A glutamate at the end of a helix, set between an isoleucine and a proline, marks the site on Aculeata thioredoxin studied here. The binder was an antibody Fv. Every structure was modelled, and each effect on binding came from a computed assessment of the interface rather than an experiment.

Target: MNGTVPVIVNFHADWCDPCKILTPKLIELIEPMDKLDLAIIDVEENPELVHVFEVKAVPAVIAISNGLVVDKFIGLVNNEMIENLIQKLIHEGPMNTENNKS

Starting Fv: VH: EVQLVESGGGLVQPGGSLRLSCATSGFTISRYNMSWVRQAPGKGLVWIGEVRKGDGSTNYTPSLKDQFTISRDNAKNTLYLQMNSLRAEDTAVYYCTRSSPRIADMYHPWFIYWGQGTLVTVSS VL: DIQMTQSPSSLSASVGDRVTITCRASQDIRSFLNWYQQKPGKAPKLLIYYAIILQSGVPSRFSGSGSGTDFTFTISSLQPEDIATYYCQQSRSLPITFGQGTKLEIK

Structure prediction before any mutation:
């Protein structure tokens, strides 16, 4: 695994109806990308990770960059929030929020 | 674009050996679990096994474990299937496929990307 | 090993018909079941994963349902291009196993 790329971690369960919308969207957006990894974690199969990341409910999205949690969303996350998170994590070029406003 | 291309199939005598290759492009092979699946003519799909991302540990369908070895060459982005002691029932189209999703502890894969398959015929 | 049994082994239907294929697992696999379409001479194509989720680019006439041991795949209105063999596949545990297939033909 390339430890230098950011990771989006999606916690889900098969009893979680909102997960059935969010998880496929994350897969569609992230699977083709080389600069961002996606980890899909079933909470019933991974109680250790649920405990470590303090995931109290599903769906949950946790962003990790350089080994650090940089964002955490519990509950339903809309498409705009996901796309903004992705752009924030893959920013390796000259563009950032201040640069765009300037 | 993700591409998988198998090669190395052909006619082989019973008891013989053959090594299949799966050339990959559009992704880094060591970042994905990769599998071999076969299909005898007119029959269903049989998962042979996988090589895991990262350290390259392998898992096999137990009845096939002693006959087949899966490996990869990260520098060449190529997956291999070494087949030994081949018998008539090993006649099949052999596919390589990439597991989805890329990350997660995956006992639960689905397979989006497949090669076109390569035919192995075991006959005297 | 988890055995997957599909029913029927083959069927014929007319364009526009609703087609239903079932898949039974030998033990509880929760929702770790996928459906594939395979046309002669081609590799399998994923249609549905996690029992119910439609793969990107797959027409909405395809659907899946079920959990546990009993699963259903449905084509709501059969089209000529849907002629294929359909496979279920469990991913609950290794080894990965497929159903024996259901061959679908047009009358």
């Amino acid at each position: 695994m390339n430890g230098t790329v950011p990771v989006i971690v999606n916690f889900h369960a098969d009893w979680c109806d909102p997960c059935k919308i969010l998880t496929p969207k994350l897969i569609e957006l992230i699977e083709p990308m080389d600069k961002l990894d996606l980890a899909i974690i079933d909470v019933e199969e991974n109680p250790e990770l649920v405990h470590v990341f303090e995931v109290k409910a599903v769906p949950a999205v946790i962003a990790i960059s350089n080994g650090l949690v940089v964002d955490k969303f519990i509950g339903l996350v809309n498409n705009e929030m996901i796309e903004n998170l992705i752009q924030k994590l893959i920013h390796e070029g000259p563009m950032n929020t201040e640069n765009n406003k300037s | 674009e993700v591409q998988l291309v198998e090669s190395g199939g052909g006619l082989v005598q019973p008891g013989g050996s053959l090594r299949l290759s799966c050339a990959t492009s559009g992704f880094t092979i060591s970042r994905y679990n990769m599998s071999w699946v076969r299909q005898a003519p007119g029959k269903g799909l049989v998962w042979i096994g996988e090589v895991r991302k990262g350290d390259g540990s392998t898992n096999y369908t137990p009845s096939l474990k002693d006959q087949f070895t899966i490996s990869r060459d990260n520098a060449k982005n190529t997956l291999y299937l070494q087949m030994n002691s081949l018998r008539a029932e090993d006649t099949a189209v052999y596919y390589c496929t990439r597991s989805s999703p890329r990350i997660a502890d995956m006992y639960h894969p689905w397979f989006i990307y497949w090669g076109q398959g390569t035919l192995v015929t075991v006959s005297s | 090993d988890i055995q997957m049994t599909q029913s029927p082994s083959s069927l014929s239907a007319s364009v526009g018909d609703r087609v239903t294929i079932t898949c039974r697992a030998s033990q509880d696999i929760r929702s770790f079941l996928n459906w594939y379409q395979q046309k002669p001479g081609k590799a399998p194509k994923l249609l549905i994963y996690y029992a119910i989720i439609l793969q990107s680019g797959v027409p909405s006439r395809f659907s899946g349902s079920g959990s546990g041991t009993d699963f259903t795949f449905t084509i709501s209105s059969l089209q000529p291009e849907d002629i294929a063999t359909y496979y279920c596949q469990q991913s609950r545990s290794l080894p990965i196993t497929f159903g024996q297939g259901t061959k679908l033909e047009i009358k």

Heavy- and light-chain residues carry the prefixes H: and L:, and unprefixed residues belong to the target. Numbering is sequential along each chain and follows no antibody scheme.

The first step combined H:Phe27→Gly and H:Tyr32→Asn in CDR-H1 with H:Arg102→Lys in CDR-H3. The starting Fv had no reliable placement, so the old residues had no assignable partners. Predicted binding improved, making this the current lead. H:Lys102 lay against Glu31, hydrogen-bonded to it and to the Met33 backbone, and formed a salt bridge with Asp37. H:Gly27 only grazed Asp34, and H:Asn32 made no lasting contact. The lysine was the likeliest contributor, though this step could not separate the replacements.

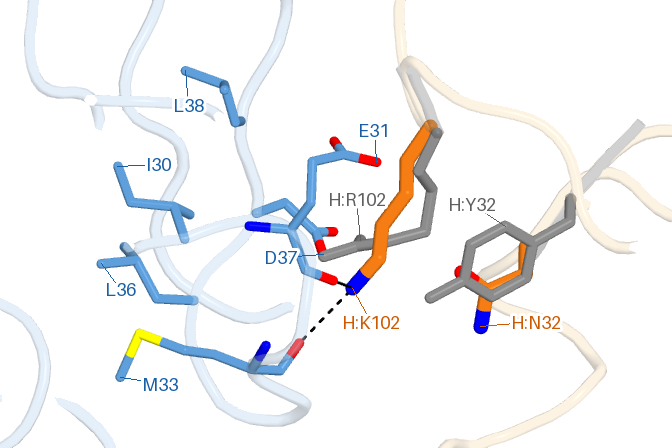
H:Arg102→Lys and H:Tyr32→Asn near Glu31, Met33 and Asp37, with old side chains gray, new ones orange and target residues blue. Each close-up shows one of several predicted models, with close polar atoms joined by dashes; the discussion ignores those that don't recur across predictions.

Next came H:Arg98→Leu and H:Ser100→Pro in CDR-H3, with L:Arg92→Thr in CDR-L3. The heavy-chain residues had hydrogen-bonded to Glu31, and L:Arg92 had paired with Glu45. Predicted binding was greatly reduced, and no dependable pose remained. Stripping hydrogen-bond donors and positive charge from an acidic interface probably cost too much.

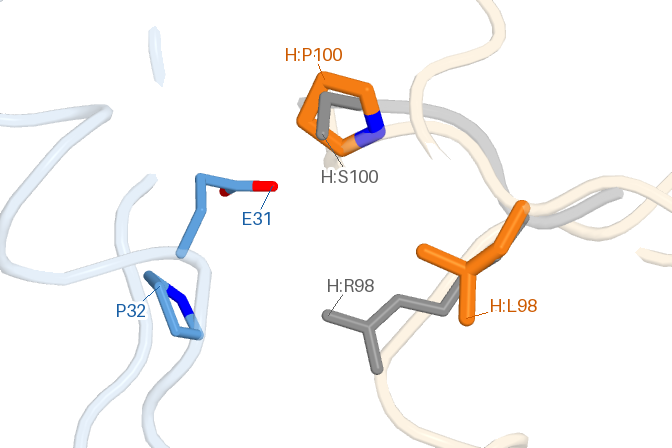
H:Ser100→Pro and H:Arg98→Leu near Glu31 and Pro32, overlaid on the earlier design's pose.

H:Gly26→Thr altered a CDR-H1 residue that brushed Pro32. Predicted binding was essentially unchanged, and the current lead stayed. The threonine found no steady partner, while H:Thr28 and H:Arg31 lost a hydrogen bond and a salt bridge, respectively, to Asp34. Those links may have been dispensable in this design.

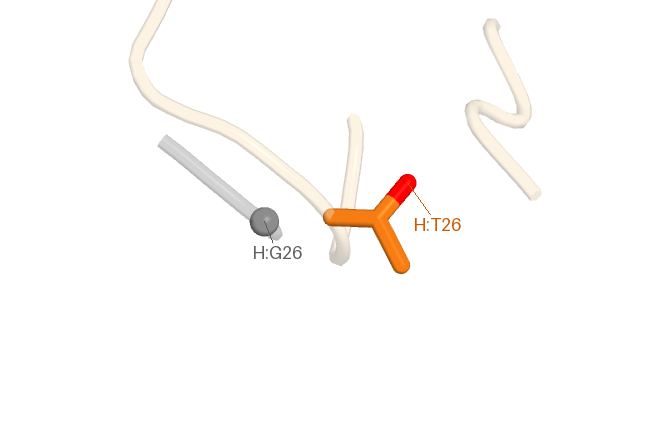
H:Gly26→Thr, with no target residue near enough to draw.

H:Ile103→Gly removed a CDR-H3 side chain that packed against Asp37 and Ala39, at a position whose backbone bonded to that of Ile40. The replacement improved predicted binding and was kept. Glycine barely reached Leu38, but H:Arg98 gained a salt bridge with Glu31 and H:Lys102 a hydrogen bond to the Leu36 backbone. A smaller, more flexible residue may have let its charged neighbors settle better.

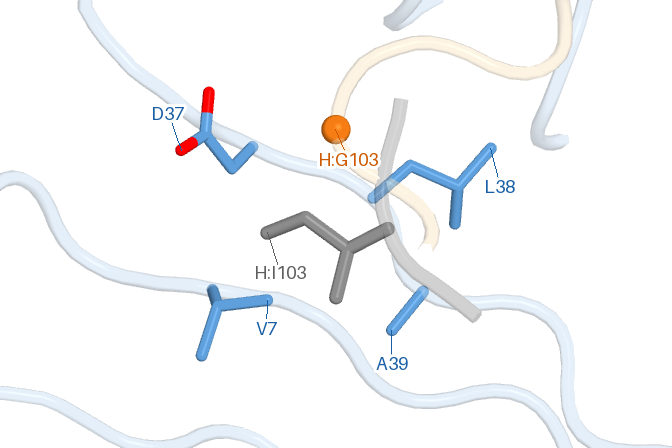
H:Ile103→Gly beside Asp37, Leu38 and Ala39.

H:Lys102→Arg restored the original residue where lysine engaged Glu31, Asp37 and the backbones of Met33 and Leu36. Predicted binding was reduced. Arginine made the same contacts, so these did not explain the difference, although its broader tip may have fitted less comfortably. The result supported a role for lysine in the first step.

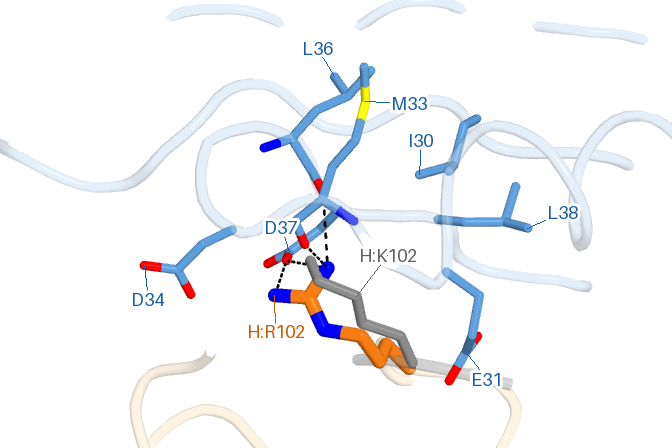
H:Lys102→Arg among Glu31, Met33, Leu36 and Asp37.

The following step joined H:Arg98→Lys, H:Tyr113→Asn and the framework replacement L:Tyr49→Phe. H:Arg98 had bound both the side chain and backbone of Glu31, H:Tyr113 had skimmed Glu31 and Pro32, and L:Tyr49 had rested on Ile27. A large reduction in predicted binding followed, with no trustworthy pose. Lysine keeps arginine's charge but not its hydrogen-bonding geometry, and phenylalanine lacks tyrosine's hydroxyl. Any of the replacements could have been responsible.

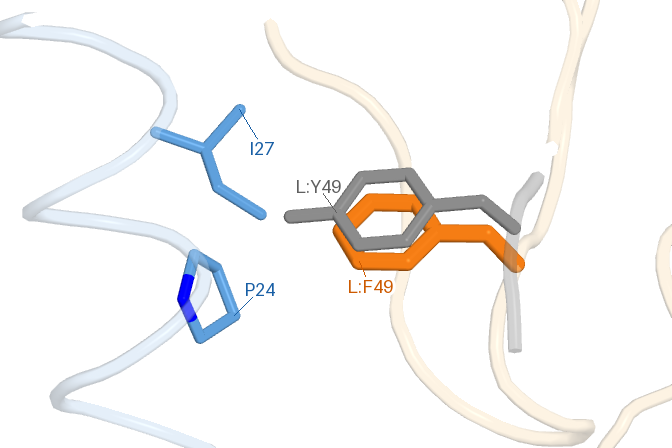
L:Tyr49→Phe near Pro24 and Ile27.

L:Tyr49→Leu changed the residue resting on Ile27 by itself. Predicted binding was sharply reduced, and the Fv could no longer be placed reliably. Hydrophobicity alone seemed insufficient against this helix, where tyrosine's flat ring, its hydroxyl or both may have been needed.

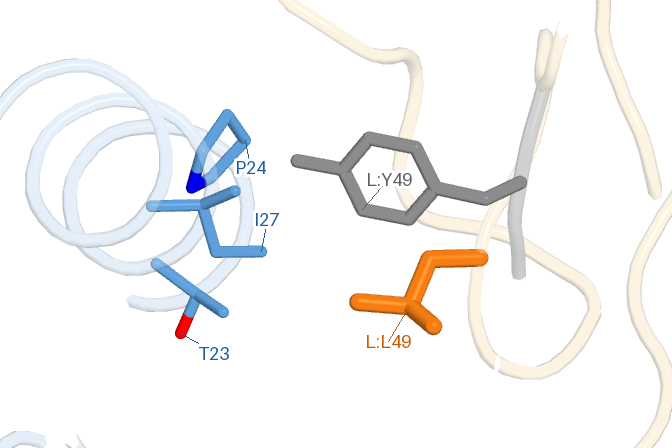
L:Tyr49→Leu near Thr23, Pro24 and Ile27.

H:Gly26→Arg was paired with H:Arg31→Phe in CDR-H1. The glycine had lightly touched Pro32 and Asp34, while the arginine had packed on Val5 and formed salt bridges with Asp34 and Asp37. Together they reduced predicted binding. H:Arg26 found no partner, and H:Phe31 merely grazed Asp34. H:Lys53 took over the Asp37 salt bridge from H:Lys102, and H:Thr28 lost its backbone bond to Asp34. A neutral ring was probably a poor match for the aspartates, though its effect was not isolated.

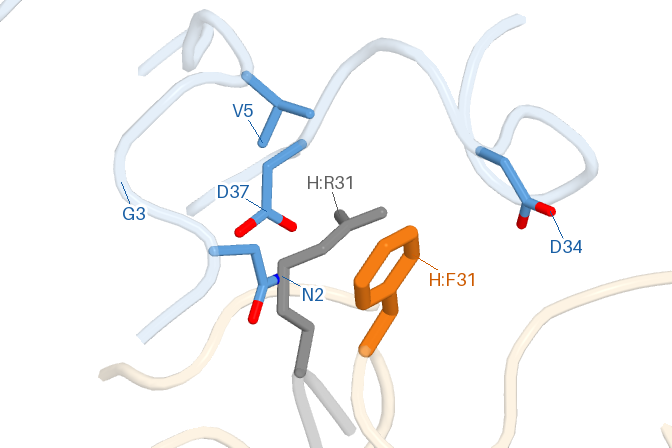
H:Arg31→Phe near Val5, Asp34 and Asp37.

H:Arg98→Tyr then replaced only the arginine that held Glu31 by charge and hydrogen bonding. Predicted binding was reduced, and the tyrosine made no sustained contact. Taken with the leucine and lysine variants, this suggested that arginine's reach and charged guanidinium group suited Glu31 particularly well.

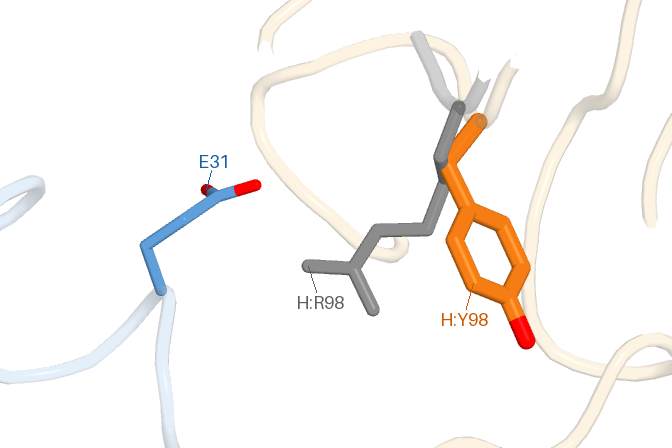
H:Arg98→Tyr beside Glu31.

H:Ile112→Glu changed a CDR-H3 residue at the fringe of Glu31. This reduced predicted binding. The new carboxylate sat close to that of Glu31, and the H:Arg98 salt bridge disappeared, making charge repulsion the likely cause.

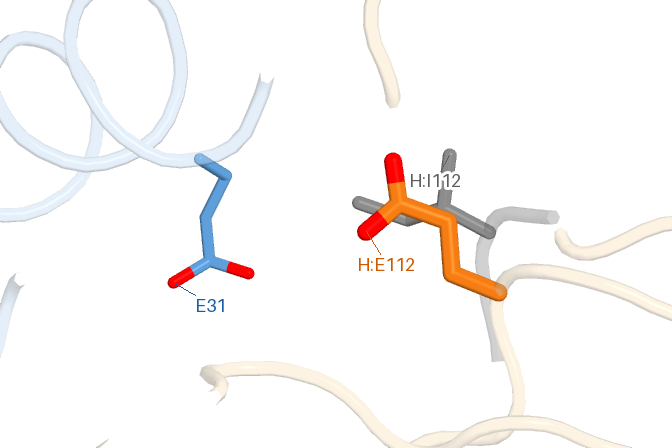
H:Ile112→Glu beside Glu31.

H:Ser99→Asn involved another CDR-H3 residue in faint contact with Glu31. Predicted binding improved, and the variant became the current lead. Asparagine touched Glu31 just as lightly, so the contacts offered no explanation; an effect on loop shape was possible.

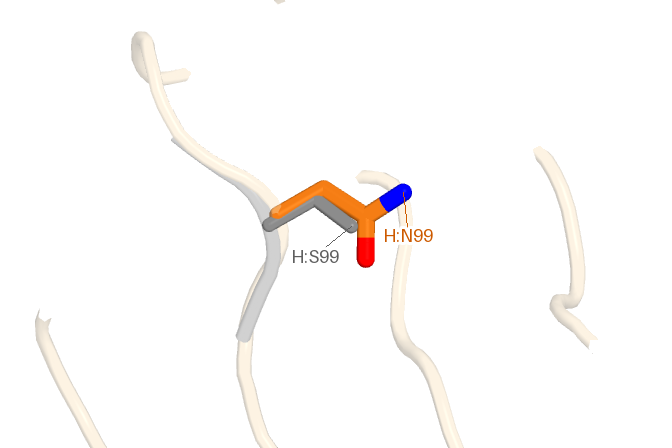
H:Ser99→Asn, with no target residue within drawing range.

H:Gly27→Arg and H:Lys102→His were tried with L:Arg30→His in CDR-L1. H:Gly27 had brushed Asp34, H:Lys102 had added packing on Ile30 to its earlier contacts, and L:Arg30 had formed salt bridges with Asp14, Asp42 and Glu45. Predicted binding was much reduced, leaving no credible pose. Histidine is shorter and mostly neutral, so it probably could not sustain either network, though the arginine at H:27 may also have interfered.

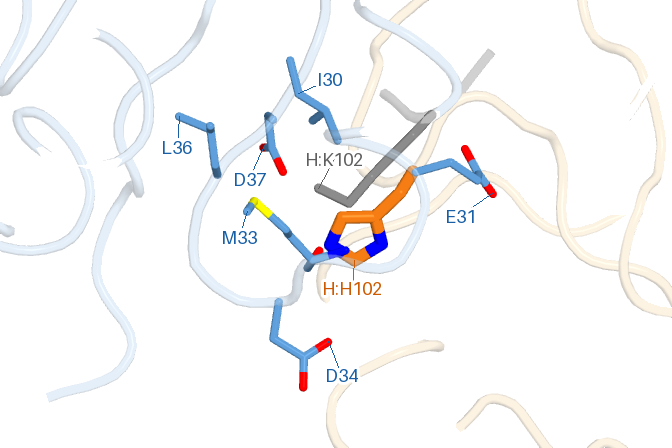
H:Lys102→His among Ile30, Glu31, Met33, Leu36 and Asp37.

H:Pro101→Gly in CDR-H3 accompanied L:Ser56→Phe in CDR-L2. The proline had packed against Ile40 and the serine against Glu28. The pair severely reduced predicted binding, and the placement became uncertain. Glycine may have sacrificed packing and loop rigidity, or phenylalanine may have crowded the glutamate.

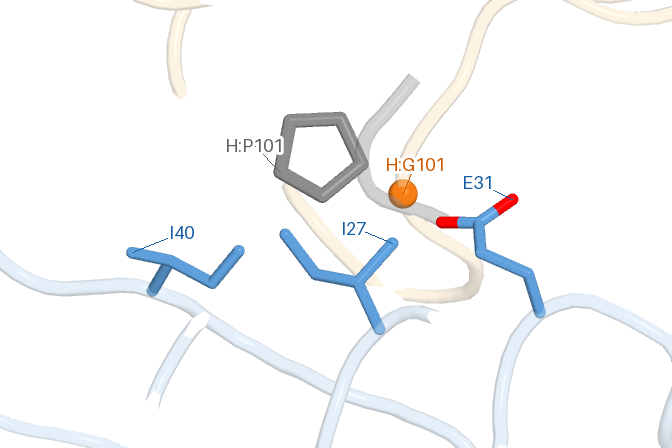
H:Pro101→Gly near Ile27, Glu31 and Ile40.

H:Ala104→Glu, at a CDR-H3 position just touching Leu38, was combined with L:Tyr49→Phe over Ile27. Predicted binding was greatly reduced, with no reliable pose to inspect. Added negative charge could have opposed this acidic surface. The loss of tyrosine was also suspect, but phenylalanine was never tested alone.

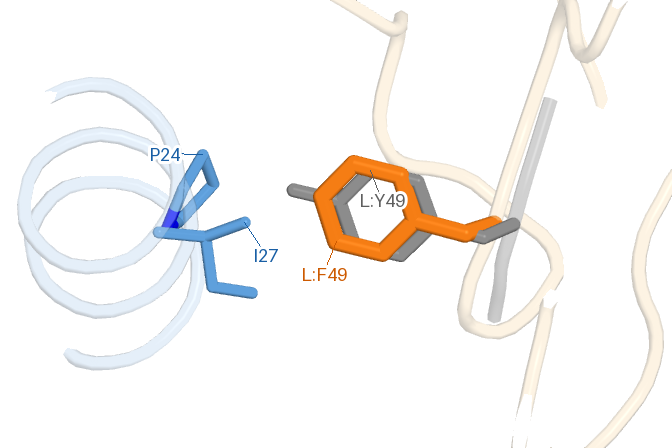
L:Tyr49→Phe shown with Pro24 and Ile27.

H:Tyr107→Gly and H:Trp110→Met both trimmed CDR-H3 aromatics. The tyrosine had no stable target contact, whereas the tryptophan packed on Ile27. Improved predicted binding made this the current lead. H:Gly107 remained out of contact and H:Met110 only brushed Ile27, but L:Phe32 now packed on Glu45 and L:Tyr49 on Pro24. Less bulk in the loop may have let the light chain approach more closely, though neither replacement could be credited separately.

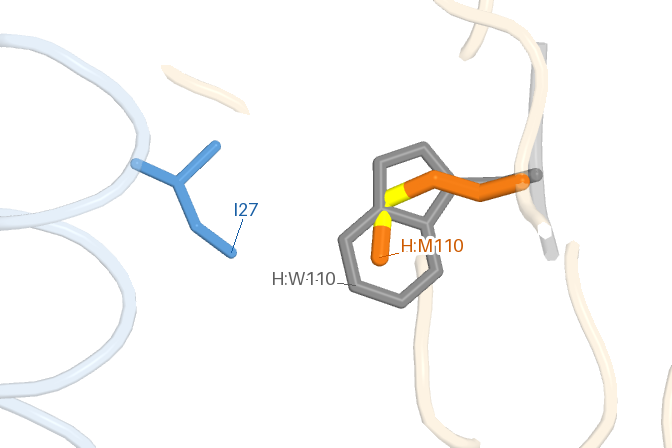
H:Trp110→Met beside Ile27.

H:Arg31→Asn was tried with L:Ile52→Gln in CDR-L2. The arginine had engaged Val5, Asp34 and Asp37, and the isoleucine had leaned on Lys20. Predicted binding was reduced. L:Gln52 still packed on Lys20, but H:Asn31 lost touch with the target. H:Thr28 gave up its side-chain bond to Asp34, and H:Lys102 let go of Ile30 and Asp37. New light-chain packing on Asp14, Asp42 and Glu44 apparently did not compensate. As with phenylalanine, losing the charge at H:31 was a plausible but unisolated cause.

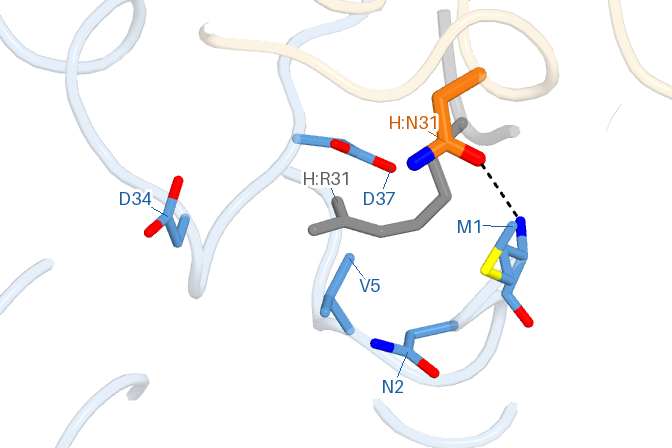
H:Arg31→Asn near Val5, Asp34 and Asp37.

The best design overall carried H:Phe27→Gly, H:Tyr32→Asn, H:Ser99→Asn, H:Arg102→Lys, H:Ile103→Gly, H:Tyr107→Gly and H:Trp110→Met, with the light chain untouched. Its predicted binding was far better than the starting Fv's, and its interface was modelled with moderate confidence.

Best design: VH: EVQLVESGGGLVQPGGSLRLSCATSGGTISRNNMSWVRQAPGKGLVWIGEVRKGDGSTNYTPSLKDQFTISRDNAKNTLYLQMNSLRAEDTAVYYCTRNSPKGADMGHPMFIYWGQGTLVTVSS VL: DIQMTQSPSSLSASVGDRVTITCRASQDIRSFLNWYQQKPGKAPKLLIYYAIILQSGVPSRFSGSGSGTDFTFTISSLQPEDIATYYCQQSRSLPITFGQGTKLEIK

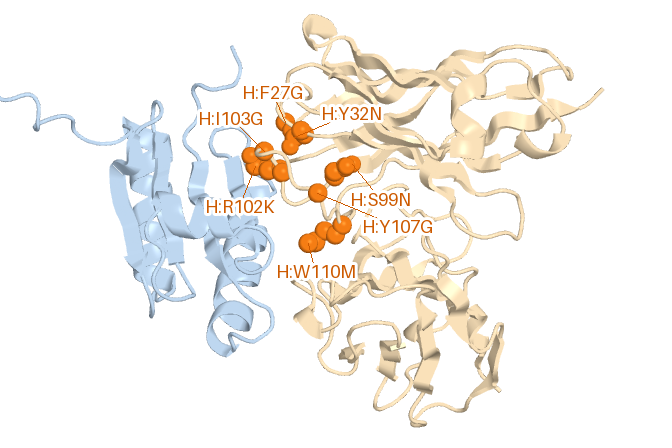
The whole final complex, with the target pale blue, the binder pale orange and side chains that differ from the start as orange spheres.

For this target, the predictions favor well-placed positive charges around Glu31 and the neighboring acids. Single replacements supported arginine at H:98 for Glu31, lysine at H:102 for Asp37 and the nearby backbone, and tyrosine at L:49 over Pro24 and Ile27. Less direct evidence supported H:Arg31 against Asp34 and Asp37, L:Arg30 and L:Arg92 at the acidic patch around Glu45, H:Ser100 as a donor to Glu31, and H:Pro101 against Ile40. Elsewhere in CDR-H3, the models preferred glycine at H:103, asparagine at H:99 and less bulk at H:107 and H:110 taken together. They disfavored an acid beside Glu31, neutral substitutes for the salt-bridging residues, and leucine in place of the framework tyrosine.